Nanobody design against a DUF1273 domain-containing protein

The target is a DUF1273 domain-containing protein from Eubacteriales, and the sequence used here may be a single domain of it.

Target sequence: METKTCCVTGHRDISKEHLDYVEQELRREVRAAIEDGFTRFISGFSEGTDLMFAAIVSEEKARHPGLFLEGAIPYPGRLKTKDQRFHELLDCCDGVNVVCRTYSKSCFLQRNRYMVAESQRVIAVYDGRERGGTLFTMRDAHAAGREVRVIRI

The binder is a 123-residue nanobody (VHH). Both chains are numbered sequentially, so positions do not follow an antibody numbering scheme.

Starting design: QVQLVESGGGLAQAGGSLRLSCAASGRSFKILSSAWFRQPPGKEREFVAAGSYILGTTYYADSVKGRFTISRDNAKNTVYLQMNSLKPEDTAVYYCAAKIKEYGTGSGPTDYWGQGTQVTVSS

Co-folded model of the target and the binder:
């Protein structure tokens, strides 16, 4: 059977007033993907959206056998972060892909392209800003013919 | 290396209570989530309850909501299923499952299952 893969893109700087709403909507979208037969979920492990998505998928794994959480890390140095939440969620990953062998400015772009290339669905947490990695990834997903589901904030 | 051992099963009367325990033992591990499943006579295994240790959320099958409670004791690496208001249809073999990260193996988290404990509820 073909593996159906869902990834997430979204802002790192989600304001406090939107956190509950974003969490609620990410839960809804993750559950919808599970019902639609998605079994592989990829997080970029950046702050904000990516870690919230990883936490939600990790929770759903408790009652849905066969779910696979993957961390897509742009370069090895990210693994040295002092963010305890990052490491707690990395422990939940069934697989980790460190996309670039060494750091370069393009590693984040390469990581995002990998996630879109692997996925049939992209969940986006987007505030309407006219530039940045989230908008770029949404456009890349559209150009690649992937389904994009947007949570507007 | 990690073992899950259930206990607390047995015979109960309708309306009664039982408390199942599931103890995890082994070296250098962390429980990320746990769940209870059951297999009624002649039927497929079905989900009962689950708890995640990441956001603290619990989940229950509709058939047990309000009657069963999943809980844990982190110091003892033990998960519990408190079963109240038991009904004959709760009769099943109950299985504990946990998603466990083992350190030093190089592997991601894996699922562990207990061998099951029989619960029988008479009318």
């Amino acid at each position: 059977m073909e593996t159906k893969t869902c990834c997430v893109t979204g802002h790192r700087d989600i304001s406090k007033e939107h956190l509950d709403y974003v969490e609620q909507e990410l839960r809804r979208e993750v559950r919808a993907a599970i019902e639609d037969g998605f079994t592989r979920f990829i997080s970029g492990f950046s702050e904000g959206t990516d870690l919230m998505f990883a936490a939600i998928v990790s929770e759903e794994k408790a009652r849905h056998p066969g779910l696979f959480l993957e961390g897509a890390i742009p370069y090895p140095g990210r693994l040295k972060t002092k963010d305890q939440r990052f490491h707690e969620l990395l422990d939940c990953c069934d697989g980790v892909n460190v996309v670039c062998r060494t750091y370069s400015k393009s590693c984040f772009l390469q990581r995002n392209r990998y996630m879109v290339a692997e996925s049939q669905r992209v969940i986006a947490v987007y505030d309407g800003r006219e530039r940045g990695g989230t908008l770029f990834t949404m456009r890349d997903a559209h150009a690649a013919g992937r389904e994009v589901r947007v949570i507007r904030i | 290396q990690v073992q899950l051992v259930e206990s607390g099963g047995g015979l109960a009367q309708a309306g009664g209570s039982l408390r199942l325990s599931c103890a995890a033992s082994g070296r250098s591990f962390k429980i990320l989530s746990s769940a209870w499943f059951r297999q009624p006579p002649g039927k497929e295994r079905e989900f009962v309850a689950a708890g995640s240790y990441i956001l603290g959320t619990t989940y229950y099958a509709d058939s047990v909501k309000g009657r069963f409670t999943i809980s844990r004791d982190n110091a003892k690496n033990t998960v519990y299923l408190q079963m109240n208001s038991l009904k004959p249809e709760d009769t099943a073999v109950y299985y504990c499952a946990a998603k466990i990260k083992e350190y030093g193996t190089g592997s991601g988290p894996t699922d562990y299952w207990g061998q099951g404990t029989q619960v029988t509820v008479s009318s």

The site is a mostly helical surface of the target. It takes in R27, the stretch from A55 to R63, and D91 and C92 where another helix runs into a loop. Charged side chains surround small nonpolar ones such as A55, A62 and C92. In the starting design, CDR2 lies around the target's A55 and E59, while CDR1 and CDR3 meet the region of K61, A62, D91 and C92.

All structures and outcomes here are computed, and any statement about binding rests on a prediction for the interface, not on a measurement. Each step mutates the template, meaning the best design so far, and is compared with it. Mutations are always in the binder.

Step 1. S33->K in CDR1 is paired with G108->L in CDR3. S33 rests against the target's A62, and G108 only grazes the target's C93. The variant ranks worse than the starting design and has no reliable modelled pose. Both mutations add bulk, and the lysine brings a positive charge near the target's K61, but either could be responsible.

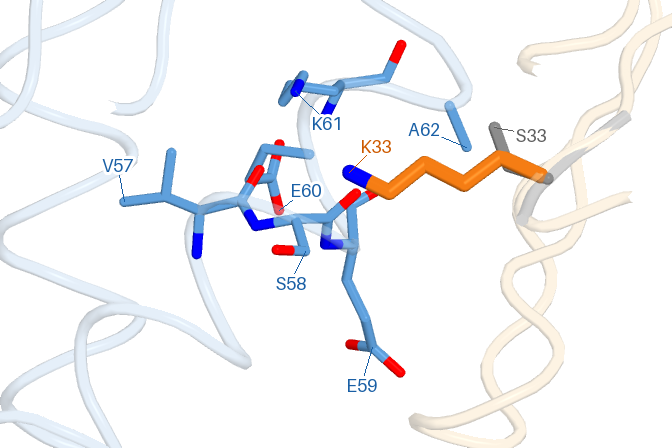
S33->K overlaid on the earlier pose near target residues S58, K61 and A62, with the old side chain gray, the new one orange and the target's residues blue. Each close-up shows one of several predicted models, with close polar atoms joined by dashes; the text follows the consensus of the predictions, so the two can differ.

Step 2. G56->A adds a methyl group in CDR2, where the glycine makes only faint contact with the target's E59. The result ranks worse, with no trustworthy placement of the binder. So slight a contact explains little. Glycine can adopt backbone angles that are costly for alanine, and the loop may need that freedom.

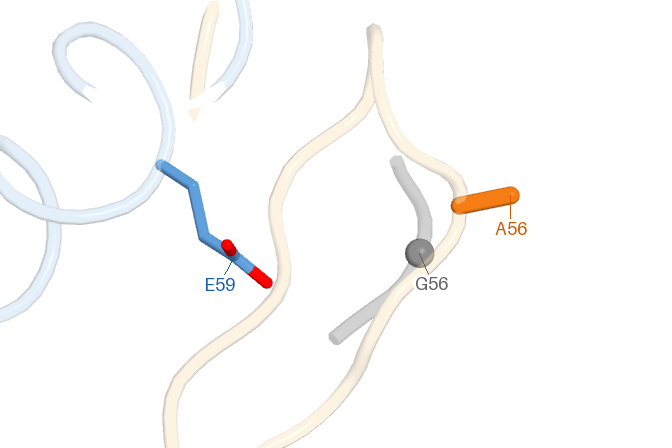
G56->A beside the target's E59.

Step 3. K99->N shortens a CDR3 side chain that lies against the target's K61. This design ranks better and becomes the template. N99 hardly reaches K61, so the gain probably comes from separating two positive charges and leaving a compact, neutral polar group in that spot.

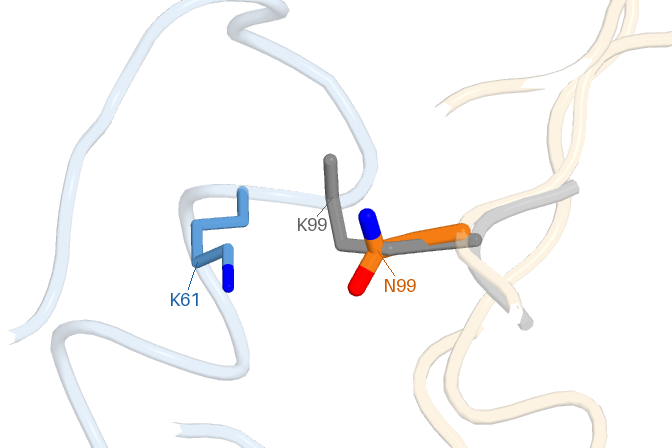
K99->N beside the target's K61.

Step 4. L32->W in CDR1 comes with Y59->D in CDR2. L32 sits on the target's C92, while Y59 hydrogen-bonds to the target's E59 and leans on both E59 and R63. Together they rank far worse, and no pose is predicted with confidence. Tryptophan may be too large for the spot on C92, and aspartate puts a negative charge near E59. The two effects cannot be separated here.

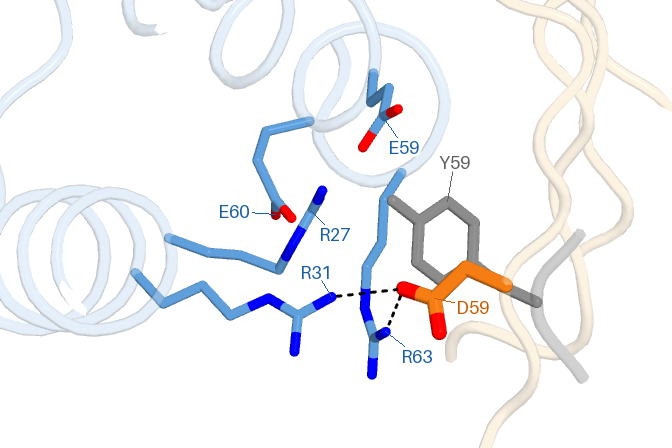
Y59->D with target residues R27, E59, E60 and R63.

Step 5. T57->R replaces a CDR2 threonine that touches the target's E59 and hydrogen-bonds to it. The mutant ranks worse, and its binding geometry is uncertain. Arginine might look like a natural partner for glutamate, but it is probably too long to take over a short hydroxyl contact, and it could also be repelled by the target's nearby R27.

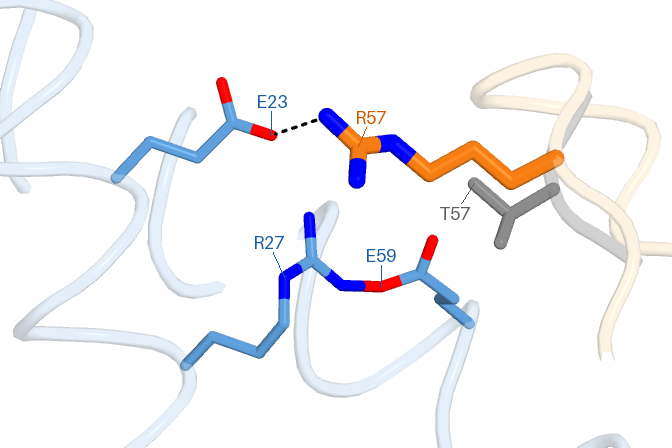
T57->R near the target's E23, R27 and E59.

Step 6. N99->Y puts an aromatic ring at the CDR3 position where asparagine just brushes the target's K61. It ranks far worse, leaving no dependable model of the complex. Since asparagine also outranks lysine here, the position seems to have little use for a long or bulky side chain.

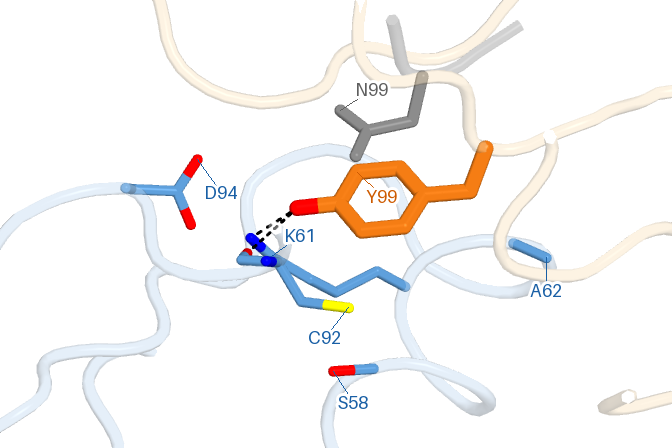
N99->Y among the target's S58, K61, A62 and C92.

Step 7. T57->S removes a methyl group from the CDR2 residue that contacts and hydrogen-bonds to the target's E59. The design ranks better, and S57 joins N99 in the template. Serine keeps the hydrogen bond to E59, and there is now a backbone hydrogen bond to that residue too. Losing the branch may let the loop settle against the glutamate. Along with step 5, this suggests a preference for a small hydroxyl side chain.

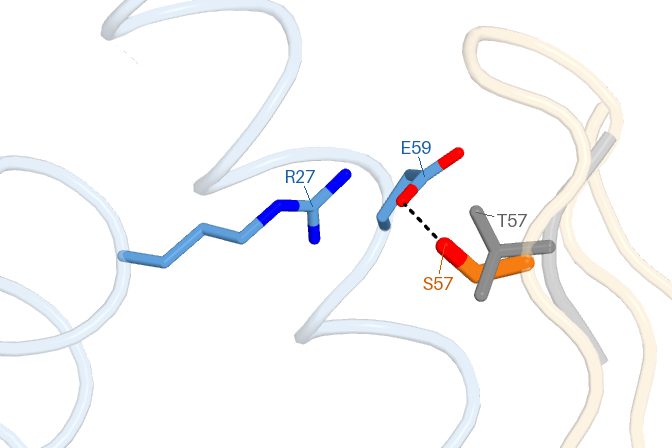
T57->S with the target's R27 and E59.

Step 8. L32->K puts a charge on the CDR1 residue that covers the target's C92. The variant ranks far worse and cannot be placed reliably. Although the target's acidic E88 and D91 are close, the direct partner is a largely nonpolar cysteine, which probably suits a branched hydrocarbon better than a charged amine.

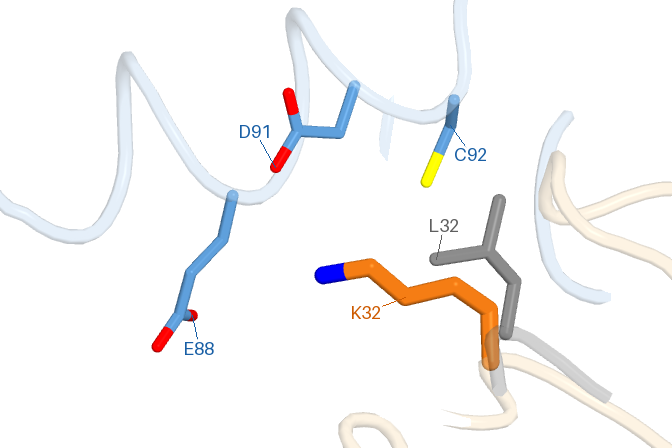
L32->K overlaid on the earlier pose, with the target's E88, D91 and C92.

Step 9. P109->Y changes a CDR3 proline that also rests on the target's C92. This ranks worse. The pose shifts, with Y109 lying against the target's S58, K61, A62 and C92 and hydrogen-bonding to the C92 backbone. The binder's L32 moves from C92 to S58, and its I54 picks up R85 and L89, while its S33 leaves A62 and its S52 leaves E59. The tyrosine appears to make room for itself by displacing its neighbours, so its extra contacts come at the expense of the existing fit.

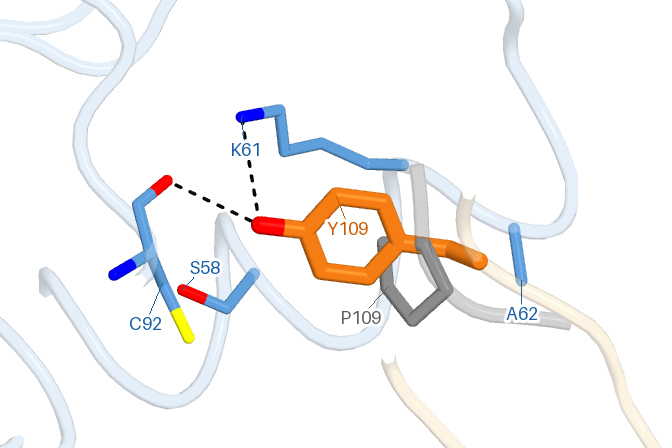
P109->Y with the old binder overlaid on the new pose, near the target's S58, K61, A62 and C92.

Step 10. S52->F in CDR2 is combined with Y103->P in CDR3. S52 touches the target's E59, and Y103 lies against the target's D91 and hydrogen-bonds to it. The pair ranks far worse, with no convincing pose. Phenylalanine could crowd E59, while proline gives up the hydroxyl that can bond to D91 and constrains the loop. Either or both may do the damage.

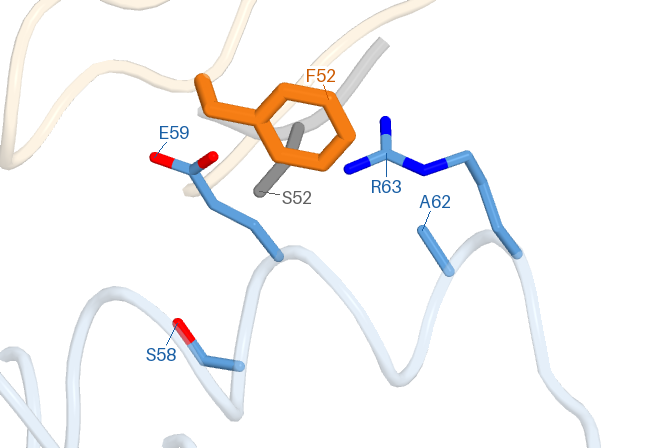
S52->F near the target's S58, E59, A62 and R63.

Step 11. L32->G strips away the CDR1 side chain that sits on the target's C92. Again the design ranks far worse, and the prediction settles on no clear arrangement. Glycine removes the nonpolar contact and may loosen the loop. With lysine also failing on its own, the likely requirement is a hydrophobic side chain of about leucine's size.

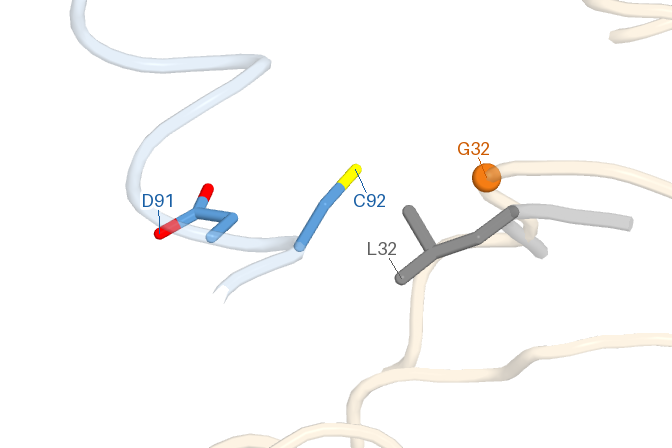
L32->G beside the target's D91 and C92.

Step 12. L55->K in CDR2 accompanies N99->W in CDR3. L55 nestles against the target's A55, I56 and E59 and makes a backbone hydrogen bond to E59, whereas N99 scarcely meets the target's K61. The combination ranks far worse and lacks a reliable pose. Tryptophan resembles the tyrosine of step 6 and might account for this alone, so the effect of a lysine at 55, near the target's R27, remains unknown.

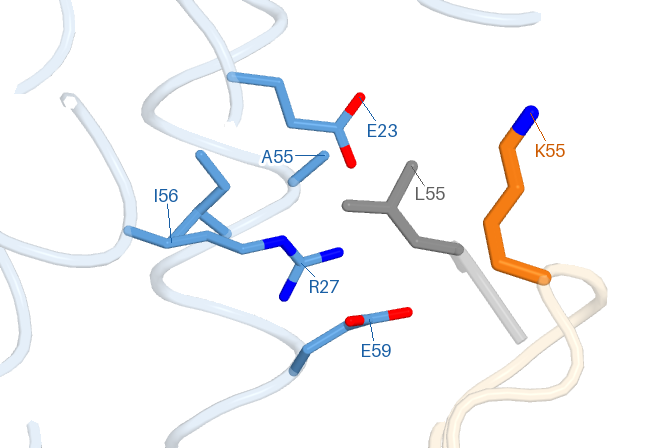
L55->K overlaid on the earlier pose, with the target's R27, A55, I56 and E59.

Step 13. Y59->R replaces a CDR2 tyrosine that, in the current template, leans on the target's R63. The mutant ranks far worse, and its position on the target is unresolved. An aromatic ring can lie comfortably along an arginine, whereas a second arginine probably brings repulsion. The aspartate in step 4 also lacks the ring, though it was not tested alone.

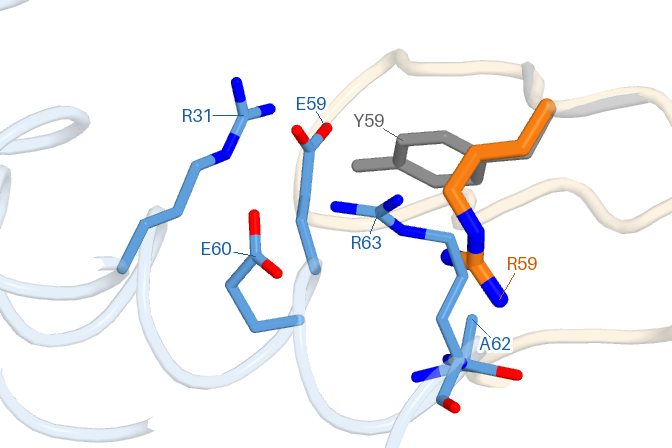
Y59->R overlaid on the earlier pose, with the target's R31, E59, E60 and R63.

Step 14. L55->Q in CDR2 is made together with D111->Y in CDR3. L55 contacts the target's A55, I56 and E59, with a backbone hydrogen bond to E59, and D111 has no steady contact with the target. This design ranks far better, and both mutations enter the template. Q55 stays against A55 and E59 and hydrogen-bonds to the target's R85. Y111 rests on the target's P65 and hydrogen-bonds to the backbone of A62. Elsewhere, the binder's framework F37 meets R63, its I54 trades A55 for L89, and its Y59 bonds to R27, while S57 loses its backbone bond to E59. Glutamine plausibly suits a spot that is partly nonpolar but ringed by charges, and tyrosine extends the interface onto a proline, a good partner for an aromatic ring. Neither is tested alone, so the credit belongs to the pair.

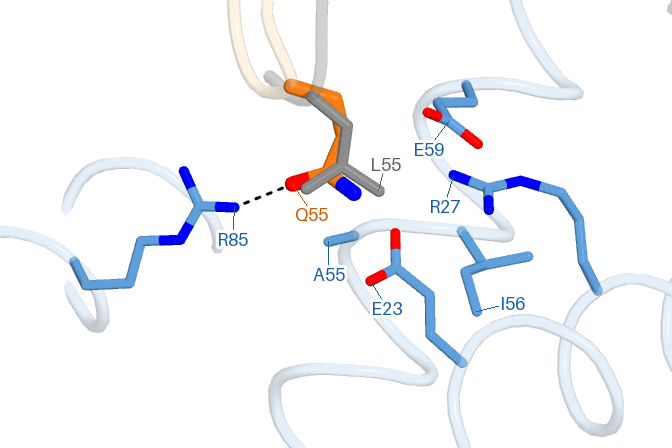
L55->Q with the target's R27, A55, I56, E59 and R85.

Step 15. K30->I in CDR1 goes with P109->R in CDR3. K30 only skims the target's D91, and P109 sits on the target's C92. The variant ranks far worse, with no credible pose. Arginine places a long, charged chain where a compact ring fits, near the target's K61, and isoleucine may forfeit a weak attraction to D91. Their shares in the loss are unclear.

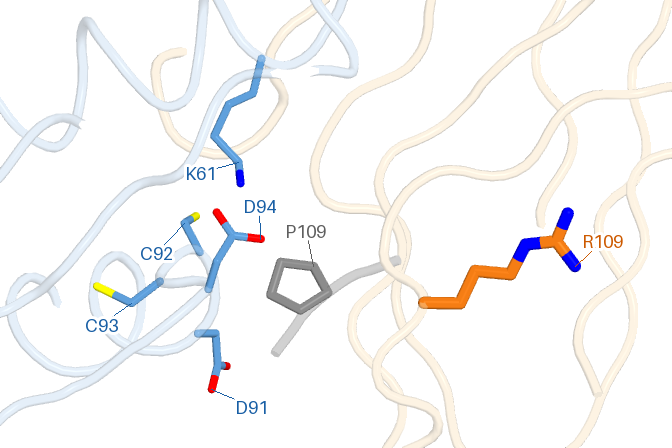
P109->R overlaid on the earlier pose, with the target's K61, D91, C92 and D94.

Step 16. S34->A in CDR1 is paired with G108->Y in CDR3. S34 lightly touches the target's A62, and G108 grazes the target's C93 and D94. The result ranks worse. A34 remains in faint contact with A62, while Y108 lies on the target's D94 and G95 and hydrogen-bonds to the V96 backbone. The binder's A50 gains contact with A62 and R63, and its Y111 bonds to the K61 backbone. However, three contacts gained in step 14 disappear: F37 with R63, I54 with L89 and Y59 with R27. That exchange may be a poor one, though it cannot be assigned to either mutation.

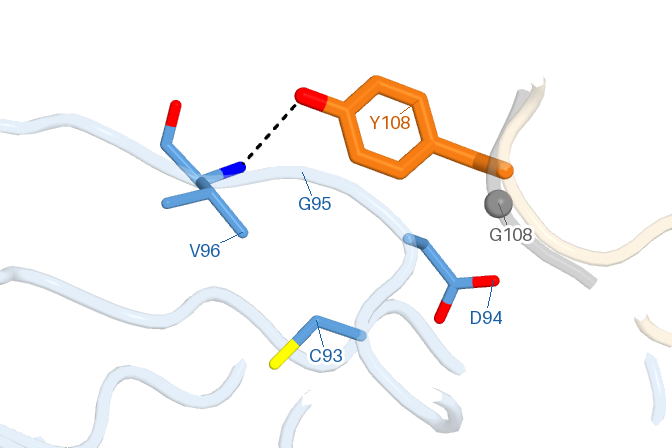
G108->Y along the target's C93, D94, G95 and V96.

Step 17. A50->I in CDR2 is combined with P109->N in CDR3. A50 is at the edge of contact with the target's A62 and R63, and P109 rests on the target's C92. This pair ranks far worse, and no binding mode is predicted with confidence. Isoleucine may crowd the target helix, and asparagine gives up proline's rigidity and nonpolar surface. Every design that replaces P109 loses ground, but only step 9 isolates that position.

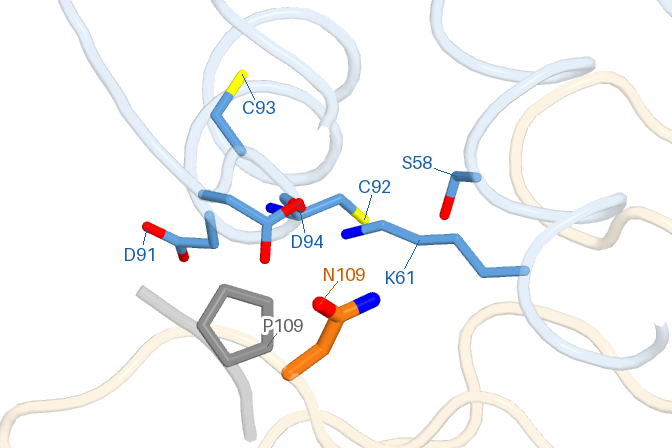
P109->N among the target's S58, K61, D91 and C92.

The best design overall is the template from step 14, which carries L55->Q, T57->S, K99->N and D111->Y. It ranks far better than the starting design, and its interface is predicted with confidence.

Final design: QVQLVESGGGLAQAGGSLRLSCAASGRSFKILSSAWFRQPPGKEREFVAAGSYIQGSTYYADSVKGRFTISRDNAKNTVYLQMNSLKPEDTAVYYCAANIKEYGTGSGPTYYWGQGTQVTVSS

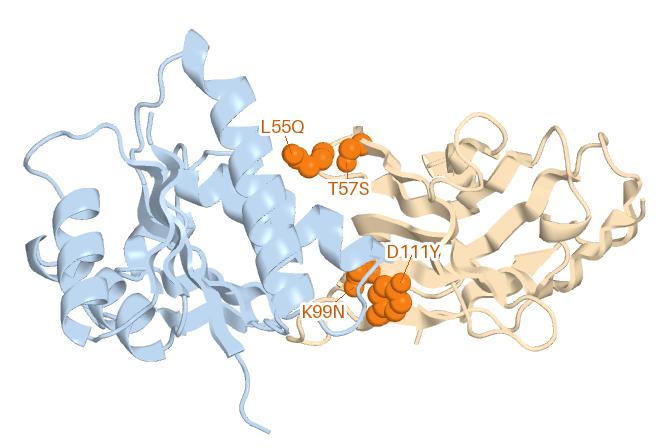
The final complex, with the target pale blue, the binder pale orange and the side chains that differ from the start as orange spheres.

Around the target's E59, the predictions favor neutral hydrogen-bonding side chains on CDR2. In the final model, the binder's S57 and Y59 both bond to E59, S52 rests against it, and Y59 also reaches the target's R27. The binder's G56 is best left as glycine. Its Q55 bonds to the target's R85 and is favored in combination with Y111, which covers the target's P65 and bonds to the A62 backbone.

Over the target's C92, the predictions favor nonpolar side chains of modest size, supplied by the binder's L32, I54 and P109. Beside the target's K61 they favor a short, neutral residue, and in the final model N99 bonds to the K61 backbone. The binder's K101 and Y103 engage D91, and its framework F37 and F47 lie against R63, though none of these four is tested alone.

The changes to avoid are a positive charge at binder positions 32, 57, 59 or 99, a large ring at 99 or 109, and loss of the side chain at 32. Acidic residues nearby are not reason enough to add lysine or arginine, and new contacts are not expected to help when they displace those already holding the pose.